Reading a nanobody interface on ferrous iron transport protein A

The surface this binder covers is a protruding loop, tipped with a proline and a phenylalanine, and the strands beside it. It belongs to ferrous iron transport protein A from Bacteroidota, and the binder is a 124-residue nanobody. All structures and effects on binding described here come from computation, with no experiment behind them.

Target sequence: MQRRYRTIKDLKINESAKAIAFEDSNLACKLTSMGVLPGTRIEMIRTSPFGSAYYVKADGVRLALREEEAASILLEA

Starting nanobody: QVQLQQSGGGLVQAGGSLRLSCAASGRGFTILIMGWFRQAPGKEREFVGGIDWETGSTTYADSVRGRFTISRDDAKATVYLQMNSLKPEDTAVYYCATEVLISGRSGSGVEEIWGQGTQVTVSS

Backbone model:
């Protein structure tokens, strides 16, 4: 595969994209339990004040993701 | 479920010192990082400094480096900001903030909590 997918860390505020896969299989079970699946539409809301969390909406549901979780969610181009 | 209680602040002459305190209270939380932001009238809120709760590592904004010192009391879940060599430009509302883990929350359980703010006024 010749091109790198975006992650949630690449979204601009108020930008949305569909999740397509998880880069880290160890996190996949946790992310699925939080409602993040391939096909889930992710909207970037903002980062936390010290940068330890990314606040997003996953199909309209508000979630706080840690940096490693946000980095593991691959998005459509 | 988690609250921040700020104390300190007030009016001081340029060159003077002040110490701010901020205590986290509540149940079922773990502090990840704690620190301060400030907002002067007509300006955006800016980072002042913070301390990583696990390692004790401190970080400061360039504008306060060498003049402000962050310390903590782990037993009291309290962070302190010692402000020395104060300048009129340091006049602002100072906000304590923390990022904590709270079990049972959606997502990773990371929450941000803010204090109510305290005025610091540095007169010439």
């Amino acid at each position: 595969m010749q091109r790198r997918y975006r992650t949630i860390k690449d979204l601009k505020i108020n930008e949305s994209a569909k999740a397509i896969a998880f880069e880290d299989s160890n996190l996949a079970c946790k992310l699925t339990s939080m409602g993040v699946l391939p096909g889930t539409r992710i909207e970037m809301i903002r980062t936390s004040p010290f940068g330890s969390a990314y606040y997003v909406k996953a199909d309209g549901v508000r979630l706080a993701l840690r940096e490693e979780e946000a980095a593991s969610i691959l998005l459509e181009a | 479920q988690v609250q921040l209680q700020q104390s300190g602040g007030g009016l001081v002459q340029a060159g003077g010192s002040l110490r701010l305190s901020c205590a986290a209270s509540g149940r079922g939380f773990t502090i990840l990082i704690m620190g301060w932001f400030r907002q002067a009238p007509g300006k955006e809120r800016e980072f002042v400094g913070g301390i990583d709760w696990e390692t004790g590592s401190t970080t400061y904004a360039d504008s306060v480096r060498g003049r402000f010192t962050i310390s903590r009391d782990d037993a009291k879940a309290t962070v302190y900001l010692q402000m020395n060599s104060l300048k009129p430009e340091d006049t602002a509302v100072y906000y304590c903030a923390t990022e904590v883990l709270i079990s049972g929350r959606s997502g990773s359980g990371v929450e941000e909590i803010w204090g109510q703010g305290t005025q610091v006024t540095v007169s010439s």

Numbering runs sequentially along each chain and follows no antibody scheme. At the start, the binder's Ile33, Phe37, Phe47, Ala97 and Trp114 gather around the target's Pro49 and Phe50, while its third variable loop, CDR3, reaches across the strands. Each step edits the reference, the best design so far.

What happens with Glu99Asp? This CDR3 glutamate hydrogen-bonds to the target's Ser48 and Ser52 and the backbone of Phe50 and Ser52, and lies against Pro49.

Prediction: Affinity is about unchanged, and the reference stays. Aspartate loses the backbone bonds but still reaches both serines, which may be enough.

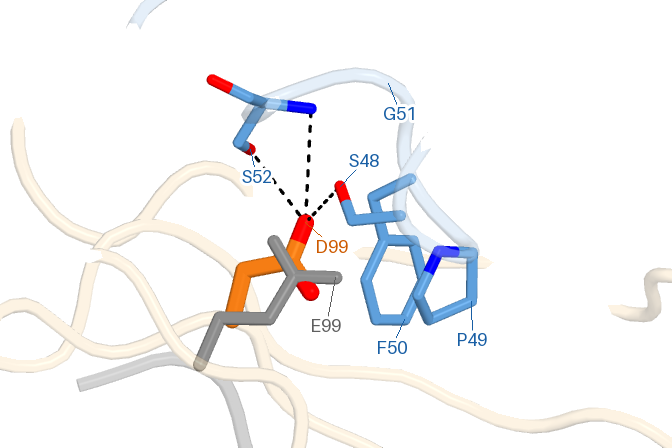
Glu99Asp beside the target's Ser48 to Ser52, with the old side chain gray, the new one orange and target residues blue. In every panel, a dashed line is a polar contact in that particular model; some don't hold up in repeat predictions, and the text doesn't count them.

How does Gly50Leu fare? The binder's Gly50, in CDR2, only grazes the target's Phe50.

Prediction: The variant is a poorer predicted binder, with no reliable placement on the target. Leucine probably takes up room that the phenyl ring needs.

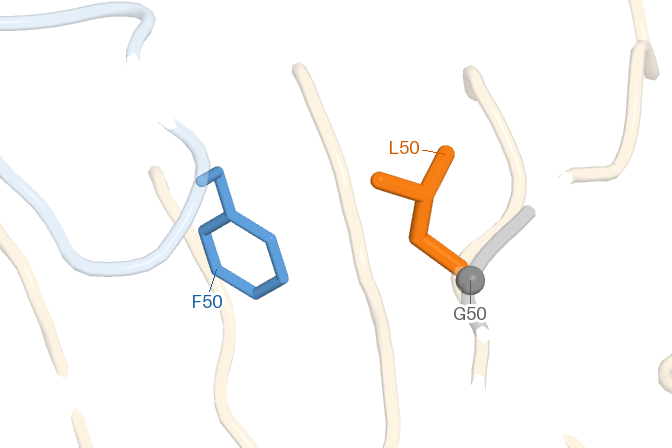
Gly50Leu in the binder, shown with the target's Phe50.

What does Ser108Met do? This CDR3 serine hydrogen-bonds to the backbone of the target's Ala64, partly through its own backbone.

Prediction: It comes out behind, and its position on the target is uncertain. Methionine lacks a hydroxyl and may be too long to lie so close to the strand.

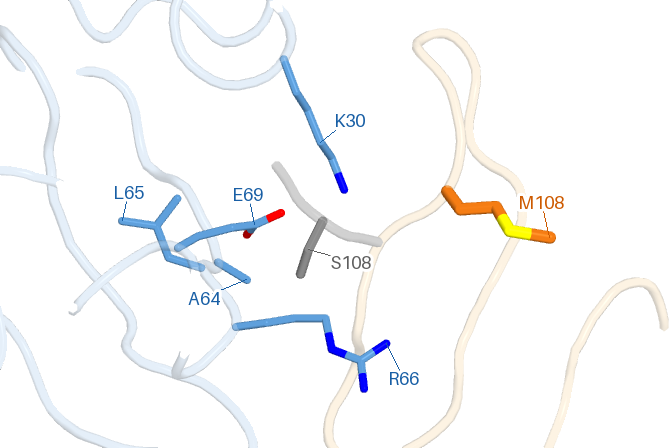
Ser108Met near the target's Lys30, Ala64, Arg66 and Glu69.

And Glu99Tyr? It replaces the glutamate that bonds to the target's Ser48 and Ser52 with an aromatic residue.

Prediction: Predicted affinity falls, and no dependable complex emerges. Since aspartate is tolerated, the site seems to suit a compact carboxylate, which can accept several hydrogen bonds, better than a bulky ring.

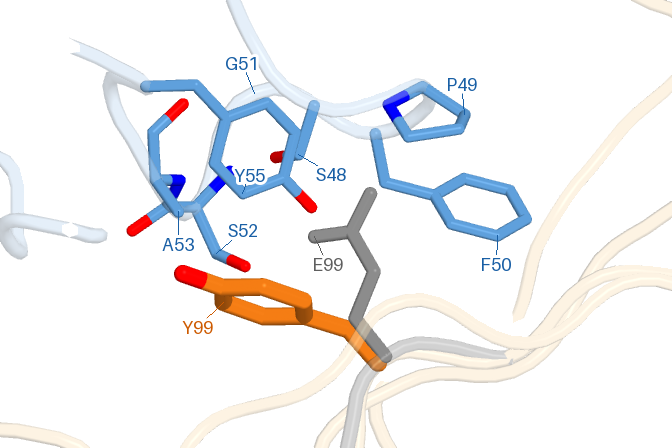
Glu99Tyr with the target's Ser48 to Ala53 and Tyr55.

What follows from Ile33Val? This CDR1 isoleucine rests against the target's Phe50.

Prediction: The two designs come out about level, so isoleucine stays. Valine still touches the ring, suggesting that the extra carbon adds little.

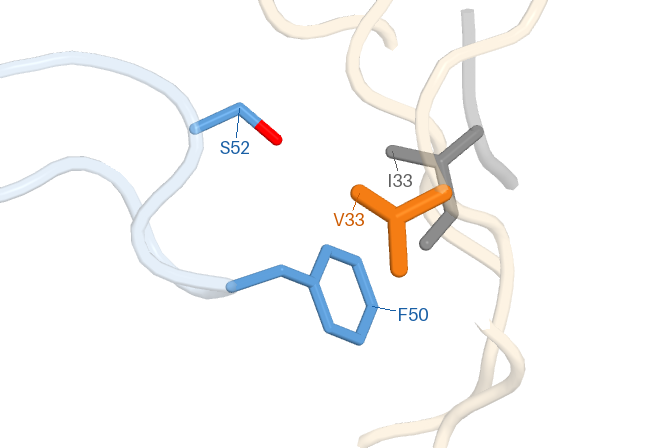
Ile33Val next to the target's Phe50 and Ser52.

How about Gly35Leu? The binder's Gly35, in CDR1, makes only faint contact with the target's Phe50.

Prediction: This design falls behind and cannot be placed with confidence. Like the glycine at binder position 50, this one probably leaves space for the target's ring.

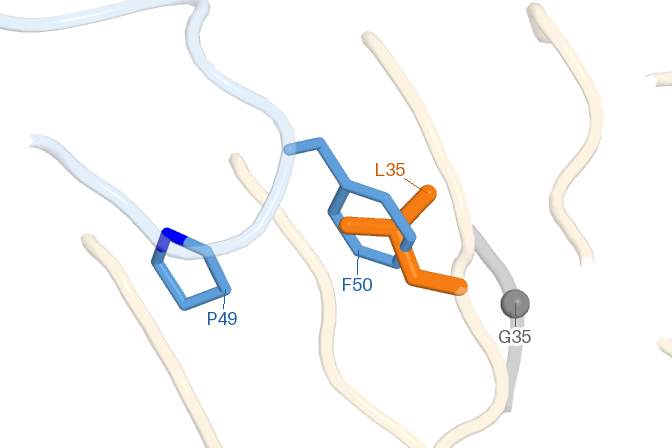
Gly35Leu with the target's Pro49 and Phe50.

What comes of Ser106Trp + Glu112Gln, both in CDR3? Ser106 has no lasting contact with the target. Glu112 forms a salt bridge with the target's Arg46, hydrogen-bonds to Tyr55 and lies against Pro49.

Prediction: The pair makes a poorer predicted binder, with an unresolved binding mode. Losing the salt bridge is a plausible cause, but this step cannot separate the two edits.

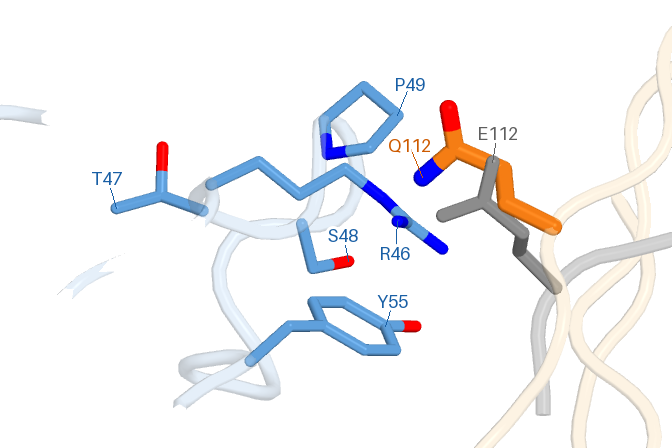
Glu112Gln among the target's Arg46, Ser48, Pro49 and Tyr55.

What about Leu101Pro + Ser106Arg? In CDR3, Leu101 just brushes the target's Arg66, and Ser106 holds no steady contact.

Prediction: The variant comes out ahead and becomes the reference. Pro101 still only brushes Arg66, while Arg106 makes a backbone-to-backbone hydrogen bond with the target's Ala64. The binder's Val110 gains a backbone bond to Tyr55, and its Glu112 now touches Ser48. A change in loop shape may be responsible, though neither edit can be credited alone.

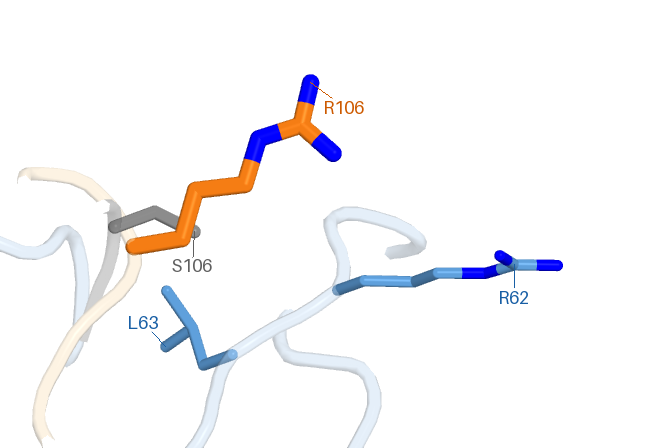
Ser106Arg near the target's Arg62 and Leu63.

What does Glu112Phe do to this reference? The glutamate pairs with the target's Arg46 and sits against Ser48 and Pro49.

Prediction: Predicted affinity falls sharply, leaving no trustworthy pose. A phenyl ring could cover proline, but it cannot form a salt bridge, and its bulk may also interfere.

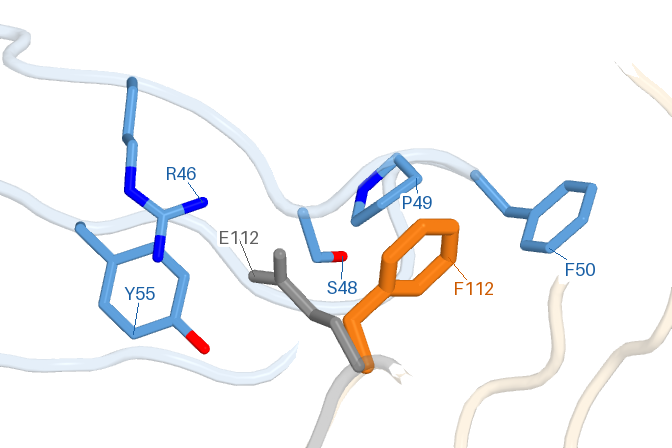
Glu112Phe facing the target's Arg46, Ser48, Pro49 and Tyr55.

What about Glu112Gln alone? It swaps the partner of the target's Arg46 for a neutral residue of nearly the same shape.

Prediction: This is a much poorer predicted binder, again without a settled placement. Because size hardly changes, the result points to the negative charge as the feature that matters.

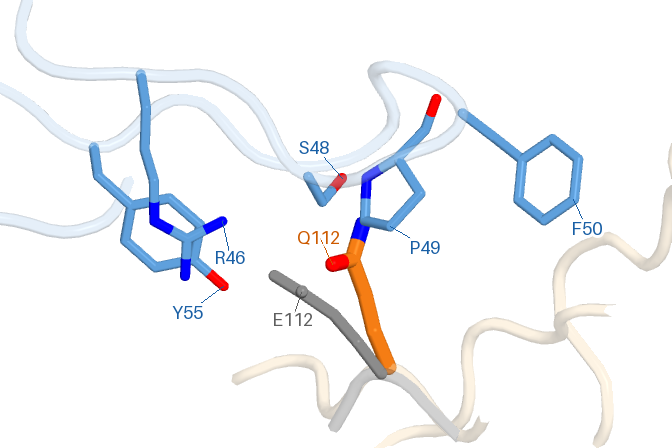
Glu112Gln with the target's Arg46, Ser48, Pro49 and Tyr55.

And Glu112Trp? Here a broad indole replaces the acid that contacts the target's Arg46, Ser48 and Pro49.

Prediction: It lands far behind, with no convincing complex. All three replacements remove the charge, and extra surface apparently cannot compensate.

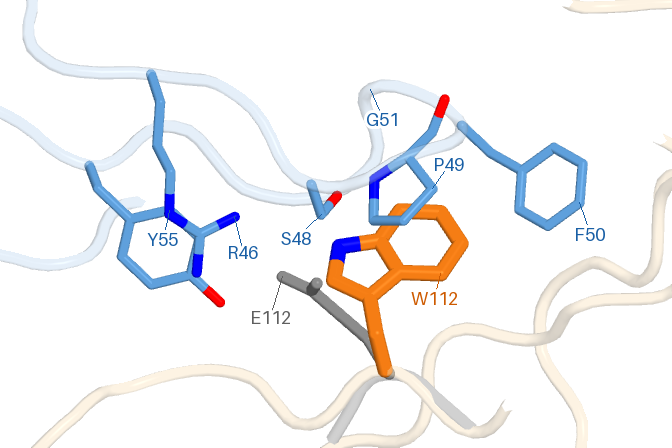
Glu112Trp beside the target's Arg46, Pro49, Phe50 and Tyr55.

What happens with Gly107Ile? This CDR3 glycine lightly touches the target's Met34 and Ala64.

Prediction: Predicted affinity rises greatly, and the variant becomes the reference. The backbones of the binder's Ile107 and Gly104 now hydrogen-bond to the target's Lys30, and that of Arg105 to Ser33, both in a helix. The binder's Glu99 also gains contact with Ser52. In exchange, Arg106 and Ser108 give up their backbone bonds with Ala64, and Ser108 its packing against Arg66. Isoleucine is less flexible than glycine and seems to steer the loop toward the helix.

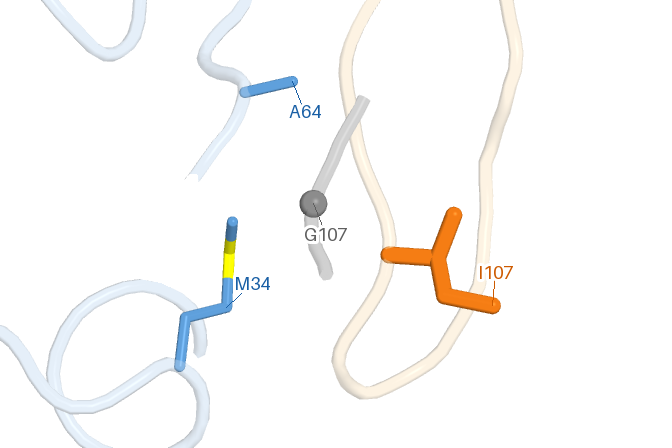
Gly107Ile near the target's Met34 and Ala64.

How does Gly109Thr fare? This CDR3 glycine skims the target's Ala53, Ala64, Leu65 and Arg66.

Prediction: The design drops far behind, and its pose is uncertain. The loop may pass too close to the strands to fit a branched side chain, or may need a bend that glycine allows.

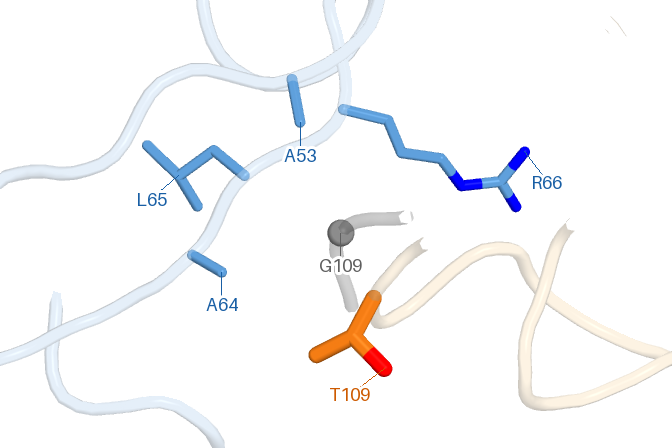
Gly109Thr over the target's Ala53, Ala64, Leu65 and Arg66.

What of Gly104Ile? The backbone of this CDR3 glycine hydrogen-bonds to the target's Lys30.

Prediction: The result is a poorer predicted binder. Ile104 has no persistent contact, and the binder also loses the bonds from Arg105 to Ser33 and Ile107 to Lys30, along with the packing of Arg106 against Ser33. Glycine probably permits the turn that presents this stretch to the helix.

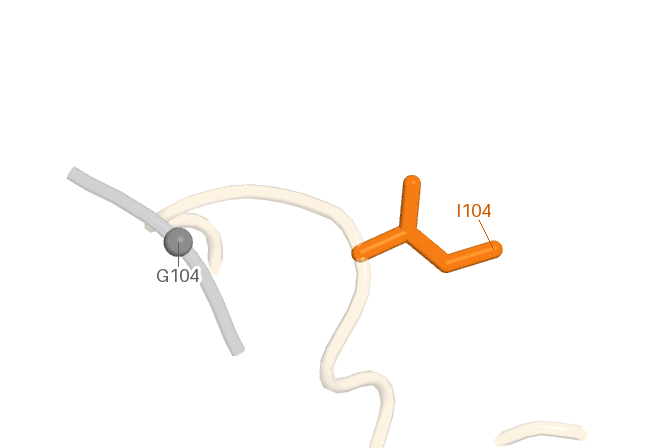
Gly104Ile, with no target residue close enough to be drawn.

What does Ile33Lys bring? It puts a positive charge where CDR1 leans on the target's Phe50.

Prediction: Lysine comes out ahead and is carried into the new reference. It still lies against Phe50, hydrogen-bonds to that residue's backbone and forms a salt bridge with the target's Glu67. The binder's Leu32 gains contact with Ser52 and its Ser108 a bond to the Arg66 backbone, while Val110 loses its backbone bond to Tyr55. Lysine's carbon chain apparently does the job of isoleucine or valine, and its amine adds polar partners that neither can engage.

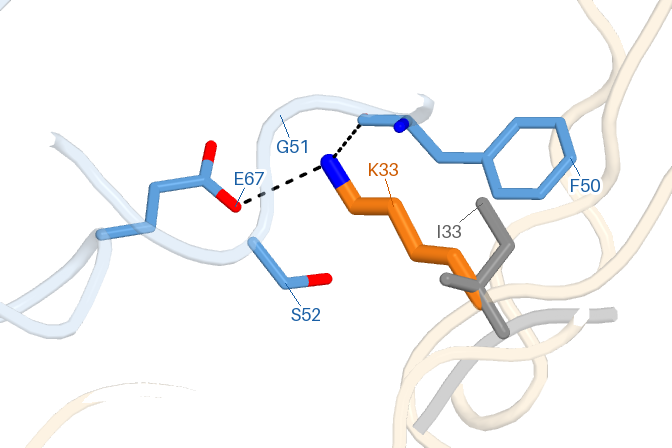
Ile33Lys with the target's Phe50, Gly51, Ser52 and Glu67.

What is the effect of Leu32Arg + Val110Tyr? Leu32, in CDR1, nestles against the target's Ser52 and Arg66, and Val110, in CDR3, against Ser52 and Ala53.

Prediction: Predicted affinity drops steeply, and no reliable arrangement is found. The new arginine could repel Arg66, and tyrosine could crowd the small target residues. Either or both may be responsible.

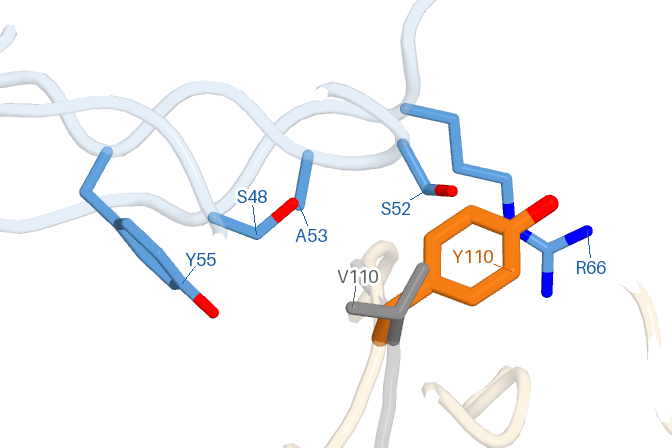
Val110Tyr near the target's Ser52, Ala53, Tyr55 and Arg66.

How does Lys33Trp + Arg106Gly turn out? The binder's Lys33 engages the target's Phe50 and Glu67, while its Arg106 only grazes Ser33 and Met34.

Prediction: This is a far poorer predicted binder, with its placement in doubt. Tryptophan cannot keep the salt bridge and may crowd Phe50, while glycine may loosen CDR3. Their separate effects are unknown.

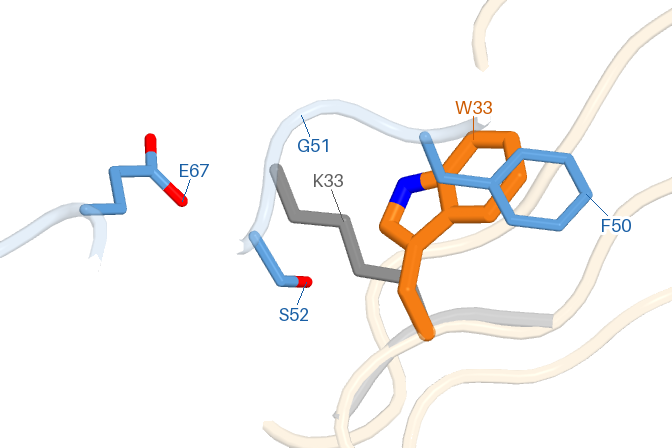
Lys33Trp beside the target's Phe50, Gly51, Ser52 and Glu67.

What happens with Arg106Tyr + Ile107Gly? In CDR3, Arg106 is in slight contact with the target's Ser33 and Met34, and the Ile107 backbone bonds to Lys30.

Prediction: The variant comes out behind. Tyr106 lies against the target's Leu63, Gly107 skims Met34 and Ala64, and backbone bonds return from binder positions 106 and 108 to Ala64 and from 110 to Tyr55. Both bonds to Lys30 disappear, and Ser108 loses its contact with Met34 and its bond to Arg66, though it now packs against that arginine. The loop seems to slip back toward the strand, consistent with undoing Gly107Ile, although tyrosine may contribute.

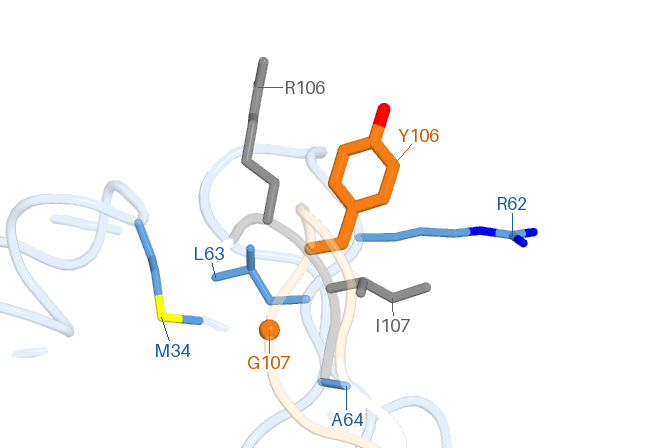
Arg106Tyr + Ile107Gly with the target's Met34, Arg62, Leu63 and Ala64.

The best design overall carries Ile33Lys + Leu101Pro + Ser106Arg + Gly107Ile. It is a far better predicted binder than the start, and its interface is modelled with confidence.

Final nanobody: QVQLQQSGGGLVQAGGSLRLSCAASGRGFTILKMGWFRQAPGKEREFVGGIDWETGSTTYADSVRGRFTISRDDAKATVYLQMNSLKPEDTAVYYCATEVPISGRRISGVEEIWGQGTQVTVSS

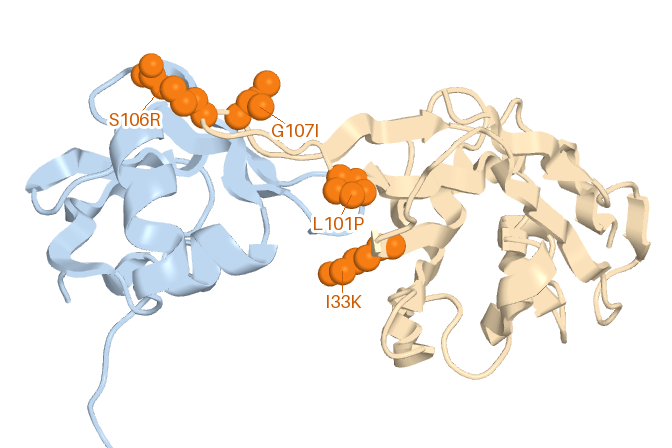
The whole final complex, with the target pale blue, the binder pale orange and the side chains that differ from the start as orange spheres.

On this target, the predictions favor a roomy hydrophobic cradle for Pro49 and Phe50, built from the binder's Phe37, Phe47, Ala97 and Trp114, with glycine kept at 35 and 50. Around it they favor matched polar groups: glutamate at binder position 112 for the target's Arg46, glutamate or aspartate at 99 for Ser48 and Ser52, and lysine at 33 for Phe50 and Glu67.

They also favor a CDR3 whose backbone reaches the target's Lys30, with isoleucine at 107 and glycine at 104 and 109. The binder's small, polar Ser108 fits against Met34 and bonds to Glu69 and the Arg66 backbone. Pro101 and Arg106 are supported only as a pair, and the modest hydrophobic side chains of Leu32 and Val110 were likewise tested only together. The changes to avoid, by these predictions, are neutralizing position 112, putting bulk at 99 or 108, and filling the glycine positions that appear to give the target's ring its room and the binder's loop its shape.